# Engineering a minibinder against CheW

The target is the bacterial chemotaxis protein CheW: MAKLDQQQNNLSRIEGKYLMFSLNGEEYGIGILKVKEIIGIMPVTTIPQTPDFVKGVFNLRGKVIPVIDLKVCFGMPSGDYNDRTAIIVTELKTETQLHTMGMVVDSVSEVKPIKAGEIGAPPAFGVSVAVGCILGMAKSDGKVRILLNIDKVLKNEETASLDQAA

The starting minibinder is: SSSSSSSKKKAALRFLFFMAFLLIIEYGLTEEEVDELIDKHKDAFRKYLNKKLDEDIDEDDIEEIIKKFKKYAKWILKVIEKVKEQQQ

A model of the two together, with the target as the first chain:
């Protein structure tokens, strides 16, 4: 009884509206409240001596916005950009502050409400995305989507960079 | 071993440089403010690296890292200025 109530409370915390997007044919979602806007891919100014997942910066209406490539962040093969390639401009919360950041994805599809009953446990293994970045898996409309906690991406990248160097 | 330790230092520095870059952008820090923050927080900087590398970074190494970090930060500030000018 208490465990079921706690599971329902946890699932209700992650239900809501998600922006769905694609990385290498797999579908992912991030909470719509994290999204400031979506723009098509554009040239960015590269920044040397940053990790490979950092693509650079661009000017968005007078504000300098850093851009990261989510496929590189998750250790996925990254290819050439095309007409569907998009930048999702988000606000990420770390332990200390908010960061505005663009995230390159293969394509953006829709905003979809996800109900608690559609959410299952995160996968134990067999996915490219680090488990610490996964809120859960949503099954809806015959599709399976990985719901991401985008606030964890930079922390996960710090650990992965050190492990790769070792 | 020493090669592995050197590679770990480079990876940690690249990530730290990116996090500093995020702070510079978000708070609009000036060159003087960046220099002051680096000097004021040298011990915190050393503790961070010691923790991430699981070793005790000696004083000469930390001074060298700080020099590189300040040079990088000055370069980043110039890049930010140029990018802001592109929307005139």
């Amino acid at each position: 009884m208490a465990k079921l109530d706690q599971q329902q409370n946890n699932l209700s915390r992650i239900e809501g509206k998600y922006l769905m997007f694609s990385l290498n044919g797999e579908e992912y979602g991030i909470g719509i409240l994290k999204v400031k806007e979506i723009i098509g891919i554009m040239p960015v100014t590269t920044i040397p001596q940053t990790p490979d997942f950092v693509k650079g910066v661009f000017n968005l209406r007078g504000k300098v916005i850093p851009v990261i490539d989510l496929k590189v962040c998750f250790g996925m093969p990254s290819g050439d950009y095309n007409d569907r390639t998009a930048i999702i401009v988000t606000e990420l919360k770390t332990e200390t502050q908010l960061h505005t950041m663009g995230m390159v994805v293969d394509s953006v599809s829709e905003v979809k409400p996800i109900k608690a009953g559609e959410i299952g446990a995160p996968p134990a293994f067999g996915v490219s995305v680090a488990v610490g970045c996964i809120l859960g898996m949503a099954k809806s409309d015959g599709k399976v989507r990985i719901l991401l906690n985008i606030d964890k991406v930079l922390k996960n990248e710090e650990t992965a960079s050190l492990d790769q160097a070792a | 071993s020493s090669s592995s330790s050197s590679s770990k230092k480079k990876a940690a520095l690249r990530f730290l440089f990116f996090m500093a870059f995020l702070l510079i952008i978000e708070y609009g820090l000036t060159e003087e403010e960046v220099d002051e923050l680096i000097d004021k927080h040298k011990d915190a900087f050393r503790k961070y690296l010691n923790k991430k590398l699981d070793e005790d970074i000696d004083e000469d190494d930390i001074e060298e890292i700080i020099k590189k970090f300040k040079k990088y930060a000055k370069w980043i500030l110039k890049v930010i200025e140029k990018v802001k000018e592109q929307q005139q």

All structures and outcomes described here are computational predictions, not measurements.

## Helix 1 and its neighbours

Step 1 swaps the binder's Phe17 to Asn, in helix 1, and is predicted to stabilize the complex. The phenylalanine rests against target Gln49, whereas the asparagine hydrogen-bonds to that residue's backbone. A polar partner seems to suit this loop better than a ring, even though binder Phe15 loses contact with target Glu157. Asn17 enters the working design.

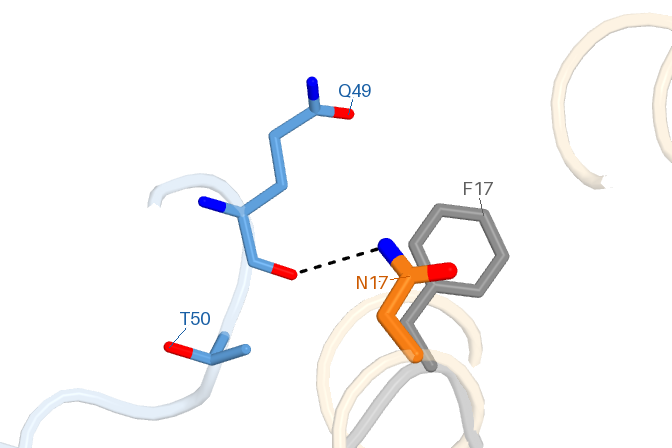
Phe17 to Asn beside target Gln49 and Thr50, with the old side chain gray, the new one orange and target residues blue. The close-ups each come from a single predicted structure, whose polar contacts are dashed; a bond that most other predictions lack is treated as absent in the text.

Step 2 combines Ile25 to Phe in helix 1 with Lys52 to Leu in helix 2, giving a far poorer predicted binder. Beforehand, Ile25 touches target Val64, while Lys52 lies against target Leu162 and forms a salt bridge with Glu158. Afterwards, the binder cannot be placed reliably. Added bulk or lost charge could be responsible, and both swaps are dropped.

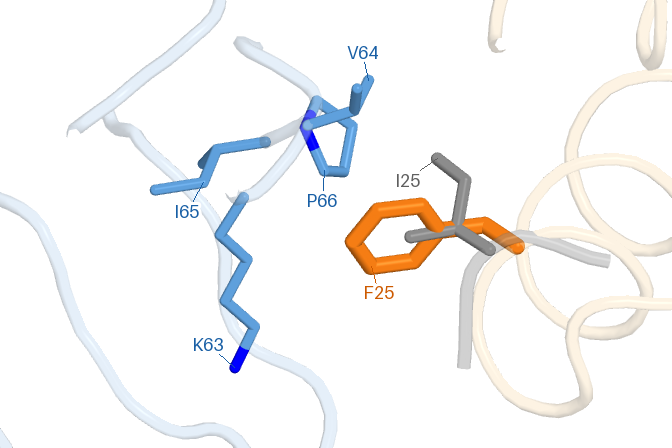
Ile25 to Phe, with target Lys63, Val64, Ile65 and Pro66.

In step 3, Lys52 to Arg and Glu85 to His leave expected affinity about the same. Arginine keeps the positive charge, the salt bridge to target Glu158 and the contact with Leu162. Binder position 85, in helix 3, only grazes target Asn59 with either side chain. Neither swap is kept.

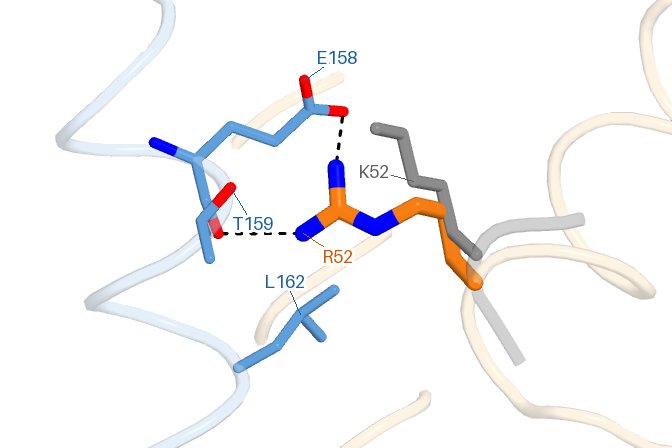
Lys52 to Arg, with target Glu158, Thr159 and Leu162.

Step 4, Arg14 to Lys in helix 1, makes little difference to predicted binding. Lysine still lies along target Gln49, Thr50 and Pro51, but lacks arginine's hydrogen bond to the Thr50 backbone and its salt bridge with Asp52. Those polar links may add little, perhaps because water competes for them. Arg14 stays.

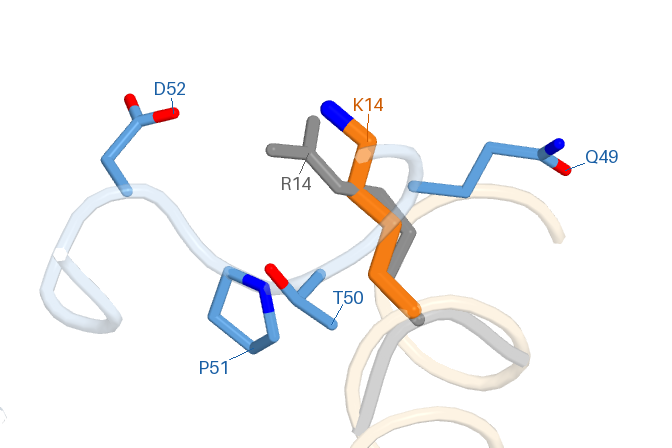
Arg14 to Lys beside target residues Gln49 through Asp52.

Step 5 changes Ile25 to Trp and is expected to reduce affinity sharply. Tryptophan keeps the contact with target Val64, hydrogen-bonds to its backbone and reaches Lys63, while binder Lys84 loses its own contact with Val64. The contacts alone do not explain so large a penalty, though the bulky ring may fit poorly against this strand. Ile25 is retained.

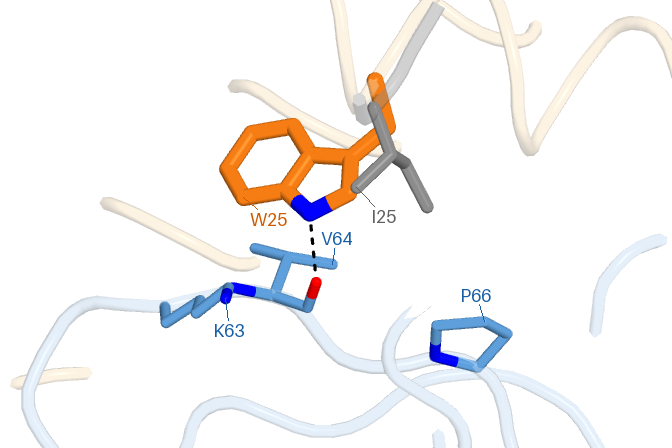
Ile25 to Trp, with target Lys63, Val64 and Pro66.

With Glu26 to Leu in helix 1, step 6 is predicted to destabilize the complex. The glutamate only brushes target Leu98, His99 and Thr100. The leucine makes a backbone hydrogen bond to His99, but the binder shifts: its Ser7 and Lys8 leave target Ala165 and Ala166, and its Arg14 loses the bond to target Thr50. The shift may cost more than the new bond returns, and the swap is discarded.

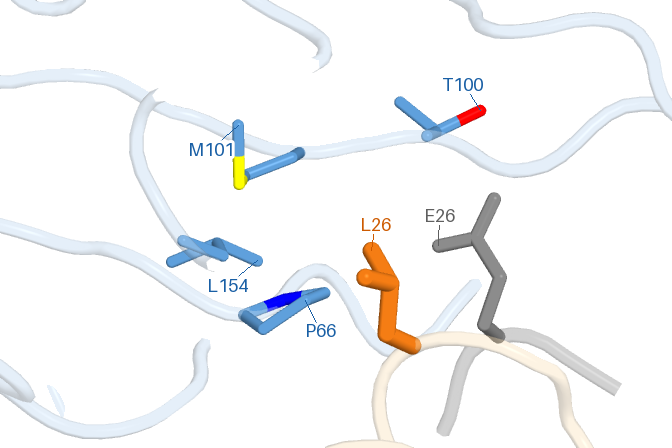
Glu26 to Leu, with the old binder laid onto the new pose, near target Pro66, Thr100, Met101 and Leu154.

## The binder's tail and the face toward target Gln49 and Pro51

Step 7 swaps Gln87 to Tyr in the binder's tail, and by the model the design is about as likely to bind. Glutamine leans on target Asn59, whereas tyrosine finds no lasting partner, which suggests that this contact is dispensable. The working design is unchanged.

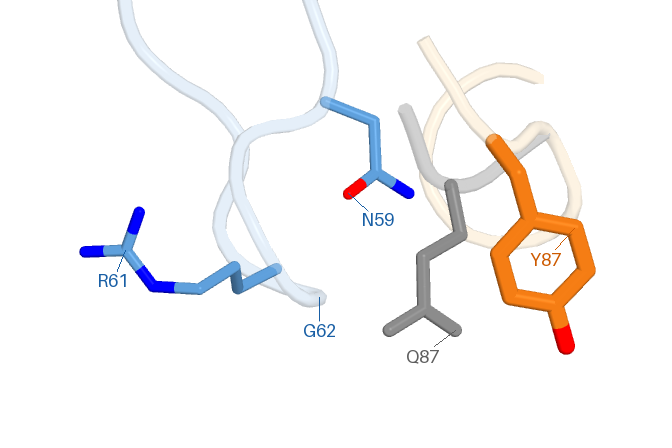
Gln87 to Tyr, with target Asn59, Arg61 and Gly62.

Phe15 to Tyr in helix 1, step 8, has no clear effect on predicted stability. Both rings touch target Pro51 and Glu158. Tyrosine gives up target Phe53 and gains a hydrogen bond to the backbone of Leu154, apparently an even trade. The swap is not adopted.

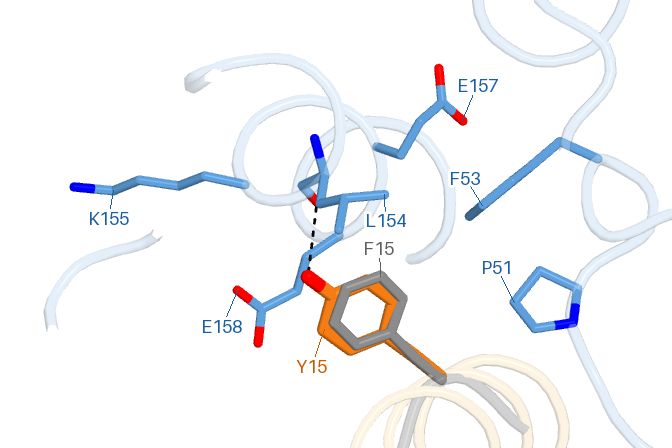
Phe15 to Tyr among target residues including Pro51, Phe53, Leu154 and Glu158.

Step 9 pairs Asn17 to Asp with Gln87 to Leu, making the design far less likely to bind, by the model. The old residues bond to the target's Gln49 backbone and touch its Asn59, respectively; the variant has no dependable placement. Aspartate's side chain cannot donate a hydrogen bond as asparagine's can, and position 87 tolerates tyrosine, so suspicion falls on Asp17, although it is not tested alone. Both swaps are rejected.

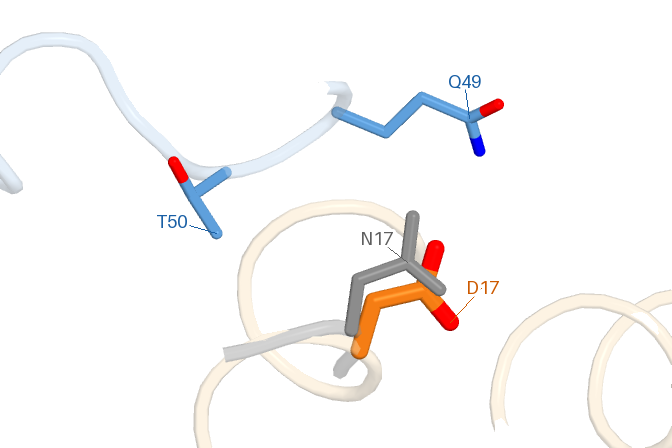
Asn17 to Asp beside target Gln49 and Thr50.

Step 10 makes two swaps, Phe15 to Met and Leu37 to Phe, and yields a better predicted binder. Of the ring's target partners, Pro51, Phe53 and Glu158, methionine keeps only Pro51. Position 37, in helix 2, has no persistent target contact before or after. Elsewhere, binder Glu26 settles against target His99, binder Ser7 and Lys8 leave the target's end, and binder Tyr48 loses its hydrogen bond to target Glu158.

These contacts do not account for the gain. Flexible methionine may ease the fit, or Phe37 may improve the binder's own packing, but their effects cannot be separated. Both join the working design.

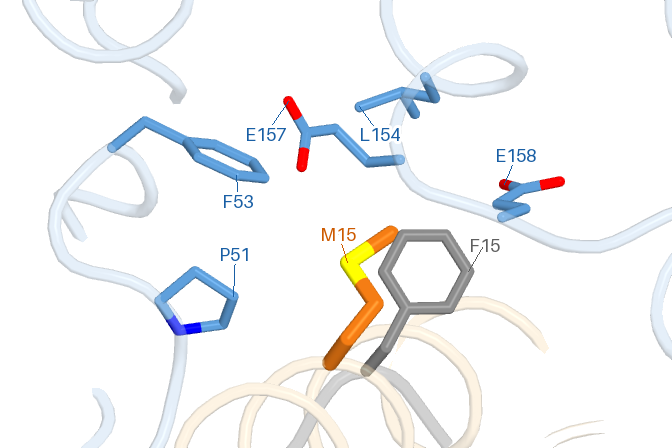
Phe15 to Met, with target Pro51, Phe53, Leu154, Glu157 and Glu158.

In step 11, Tyr72 to Phe in helix 3 is expected to reduce affinity. The ring still meets target Gln49, but without its hydroxyl it cannot hydrogen-bond to the backbone of Pro48. A new contact between binder Met15 and target Phe53 evidently does not compensate. As at binder position 17, bonding to this loop's backbone appears valuable, and Tyr72 remains.

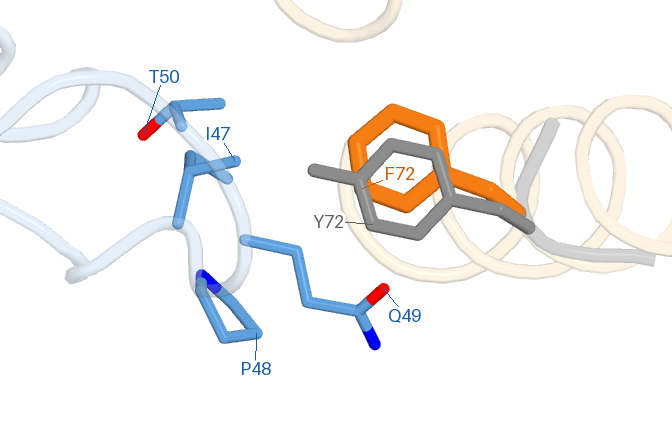
Tyr72 to Phe beside target residues Ile47 through Thr50.

Step 12 shortens Leu16 to Ala in helix 1 and produces a poorer predicted binder. Neither residue engages the target consistently, and binder Met15 again picks up target Phe53, so the interface offers no explanation. Leucine may support the binder's fold in a way that a methyl group cannot. It is kept.

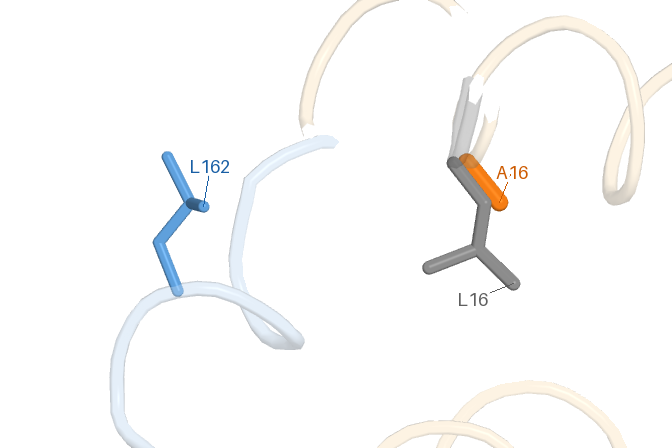
Leu16 to Ala, with target Leu162.

## The hydrophobic centre

Step 13 joins Phe18 to Met in helix 1 with Val83 to Thr in helix 3, and is predicted to destabilize the complex greatly. Methionine holds target Pro51, Phe53 and Val54 but loses Thr50 and Leu154. Threonine keeps the backbone hydrogen bond to target Asn59 and contacts with Val57, Phe58 and Val64, but loses Thr45. It also brings a hydroxyl into largely nonpolar surroundings, where shedding water may be costly. Neither swap is carried forward.

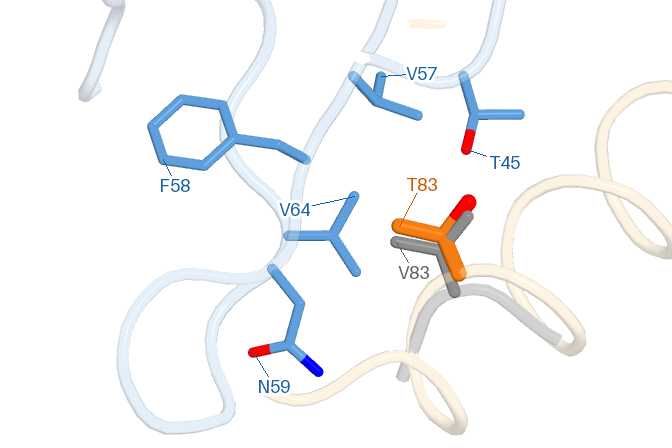
Val83 to Thr, with target Thr45, Val57, Phe58, Asn59 and Val64.

After Leu22 to Tyr in helix 1, step 14, the design is less likely to bind, by the model. Tyrosine preserves leucine's contacts with target Pro66 and Met101 and adds packing and a hydrogen bond to His99. The added contacts do not explain the decline; possibly a compact aliphatic group suits this patch better than a long, polar-tipped ring. Leu22 stays.

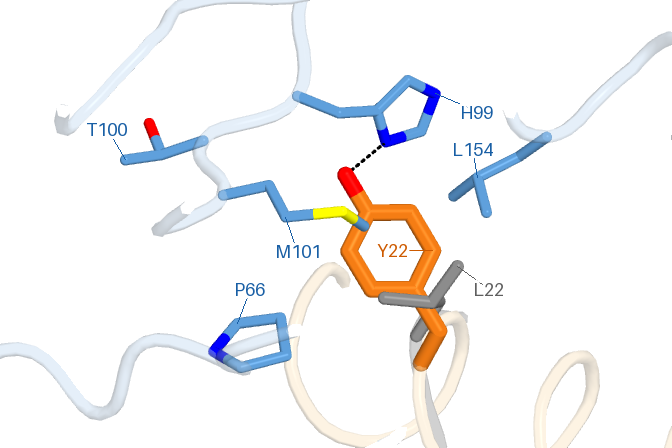
Leu22 to Tyr among target residues including Pro66, His99 and Met101.

Step 15 combines Arg14 to His with Phe18 to Met and is expected to reduce affinity. The shorter histidine loses target Pro51, the bond to the Thr50 backbone and the Asp52 salt bridge. Methionine loses target Leu154. Both designs carrying Met18 fare worse, which hints that the ring matters, but each includes another swap. The working design keeps Arg14 and Phe18.

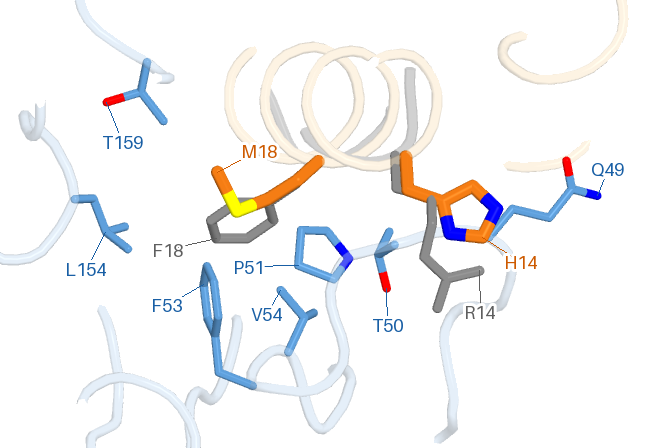
Phe18 to Met and Arg14 to His, with target residues including Gln49, Thr50, Pro51, Phe53 and Leu154.

## Helices 2 and 3 beside the interface

Step 16, Lys47 to Arg in helix 2, gives an equally good predicted binder. Neither positive side chain has a regular partner on the target. Binder Met15 gains contact with target Phe53, and binder Met19 with target Thr159 and Leu162, without evident benefit. The swap is set aside.

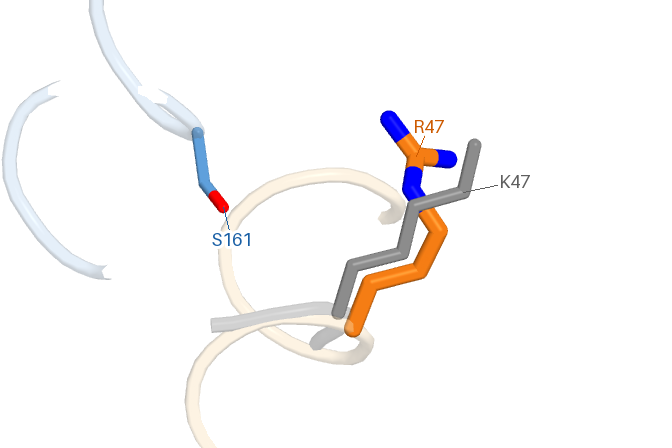
Lys47 to Arg, with target Ser161.

Step 17 swaps Leu77 to Val in helix 3 and is predicted to stabilize the complex. Neither residue makes sustained contact with the target, yet binder Met15 now meets target Phe53, and binder Met19 meets target Ser161 and Leu162. The smaller side chain may let the helices settle differently. Similar contacts arise in steps that bring no gain, however, so the cause is uncertain. Val77 is adopted.

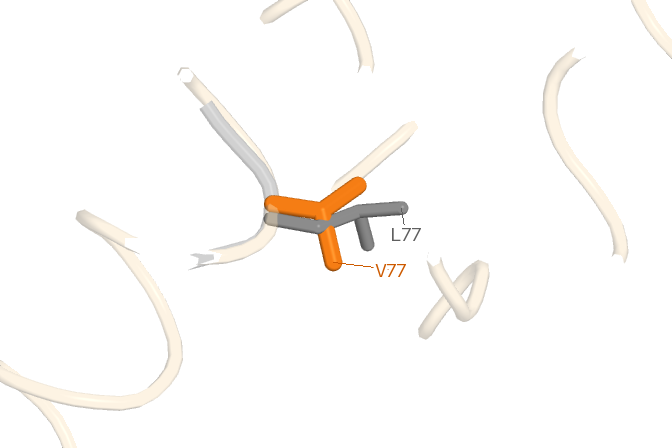
Leu77 to Val, with no target residue close enough to be drawn.

## The whole interface

The best design carries Phe15 to Met, Phe17 to Asn, Leu37 to Phe and Leu77 to Val. It is a far better predicted binder than the start, and its interface is modelled with confidence.

Its sequence is: SSSSSSSKKKAALRMLNFMAFLLIIEYGLTEEEVDEFIDKHKDAFRKYLNKKLDEDIDEDDIEEIIKKFKKYAKWIVKVIEKVKEQQQ

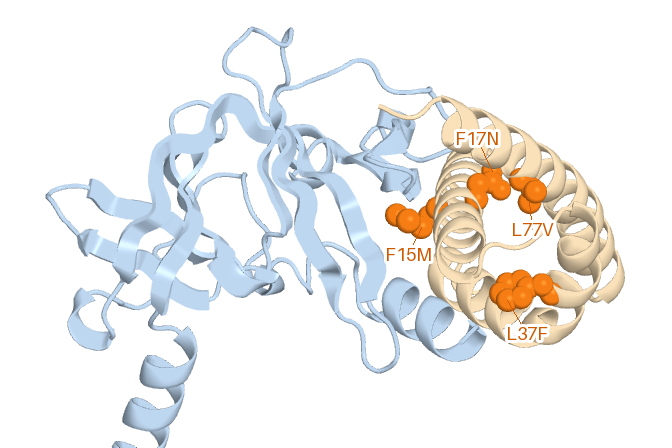
The final complex, with the target pale blue, the binder pale orange and side chains that differ from the start as orange spheres.

The predictions favor a nonpolar centre, with binder Phe18 against target Phe53 and Val54, Leu22 against Pro66 and Met101, Ile25 against Val64, and Val83 against Val57 and Phe58. Beside it, they favor hydrogen-bond donors that reach the target's loop backbone, namely binder Asn17 to Gln49 and Tyr72 to Pro48. Lysine and arginine serve equally at binder position 14, along that loop, and at position 52, opposite target Glu158. Met15 and Phe37 are supported only as a pair, while Leu16 and Val77 are preferred despite lacking direct target partners.

The predictions argue against large aromatic side chains at binder positions 22 and 25, leucine at 26, alanine at 16 and removal of the Tyr72 hydroxyl. Less certainly, because they appear only in paired swaps, His14, Asp17, Met18, Leu52 and Thr83 are also best avoided in the binder.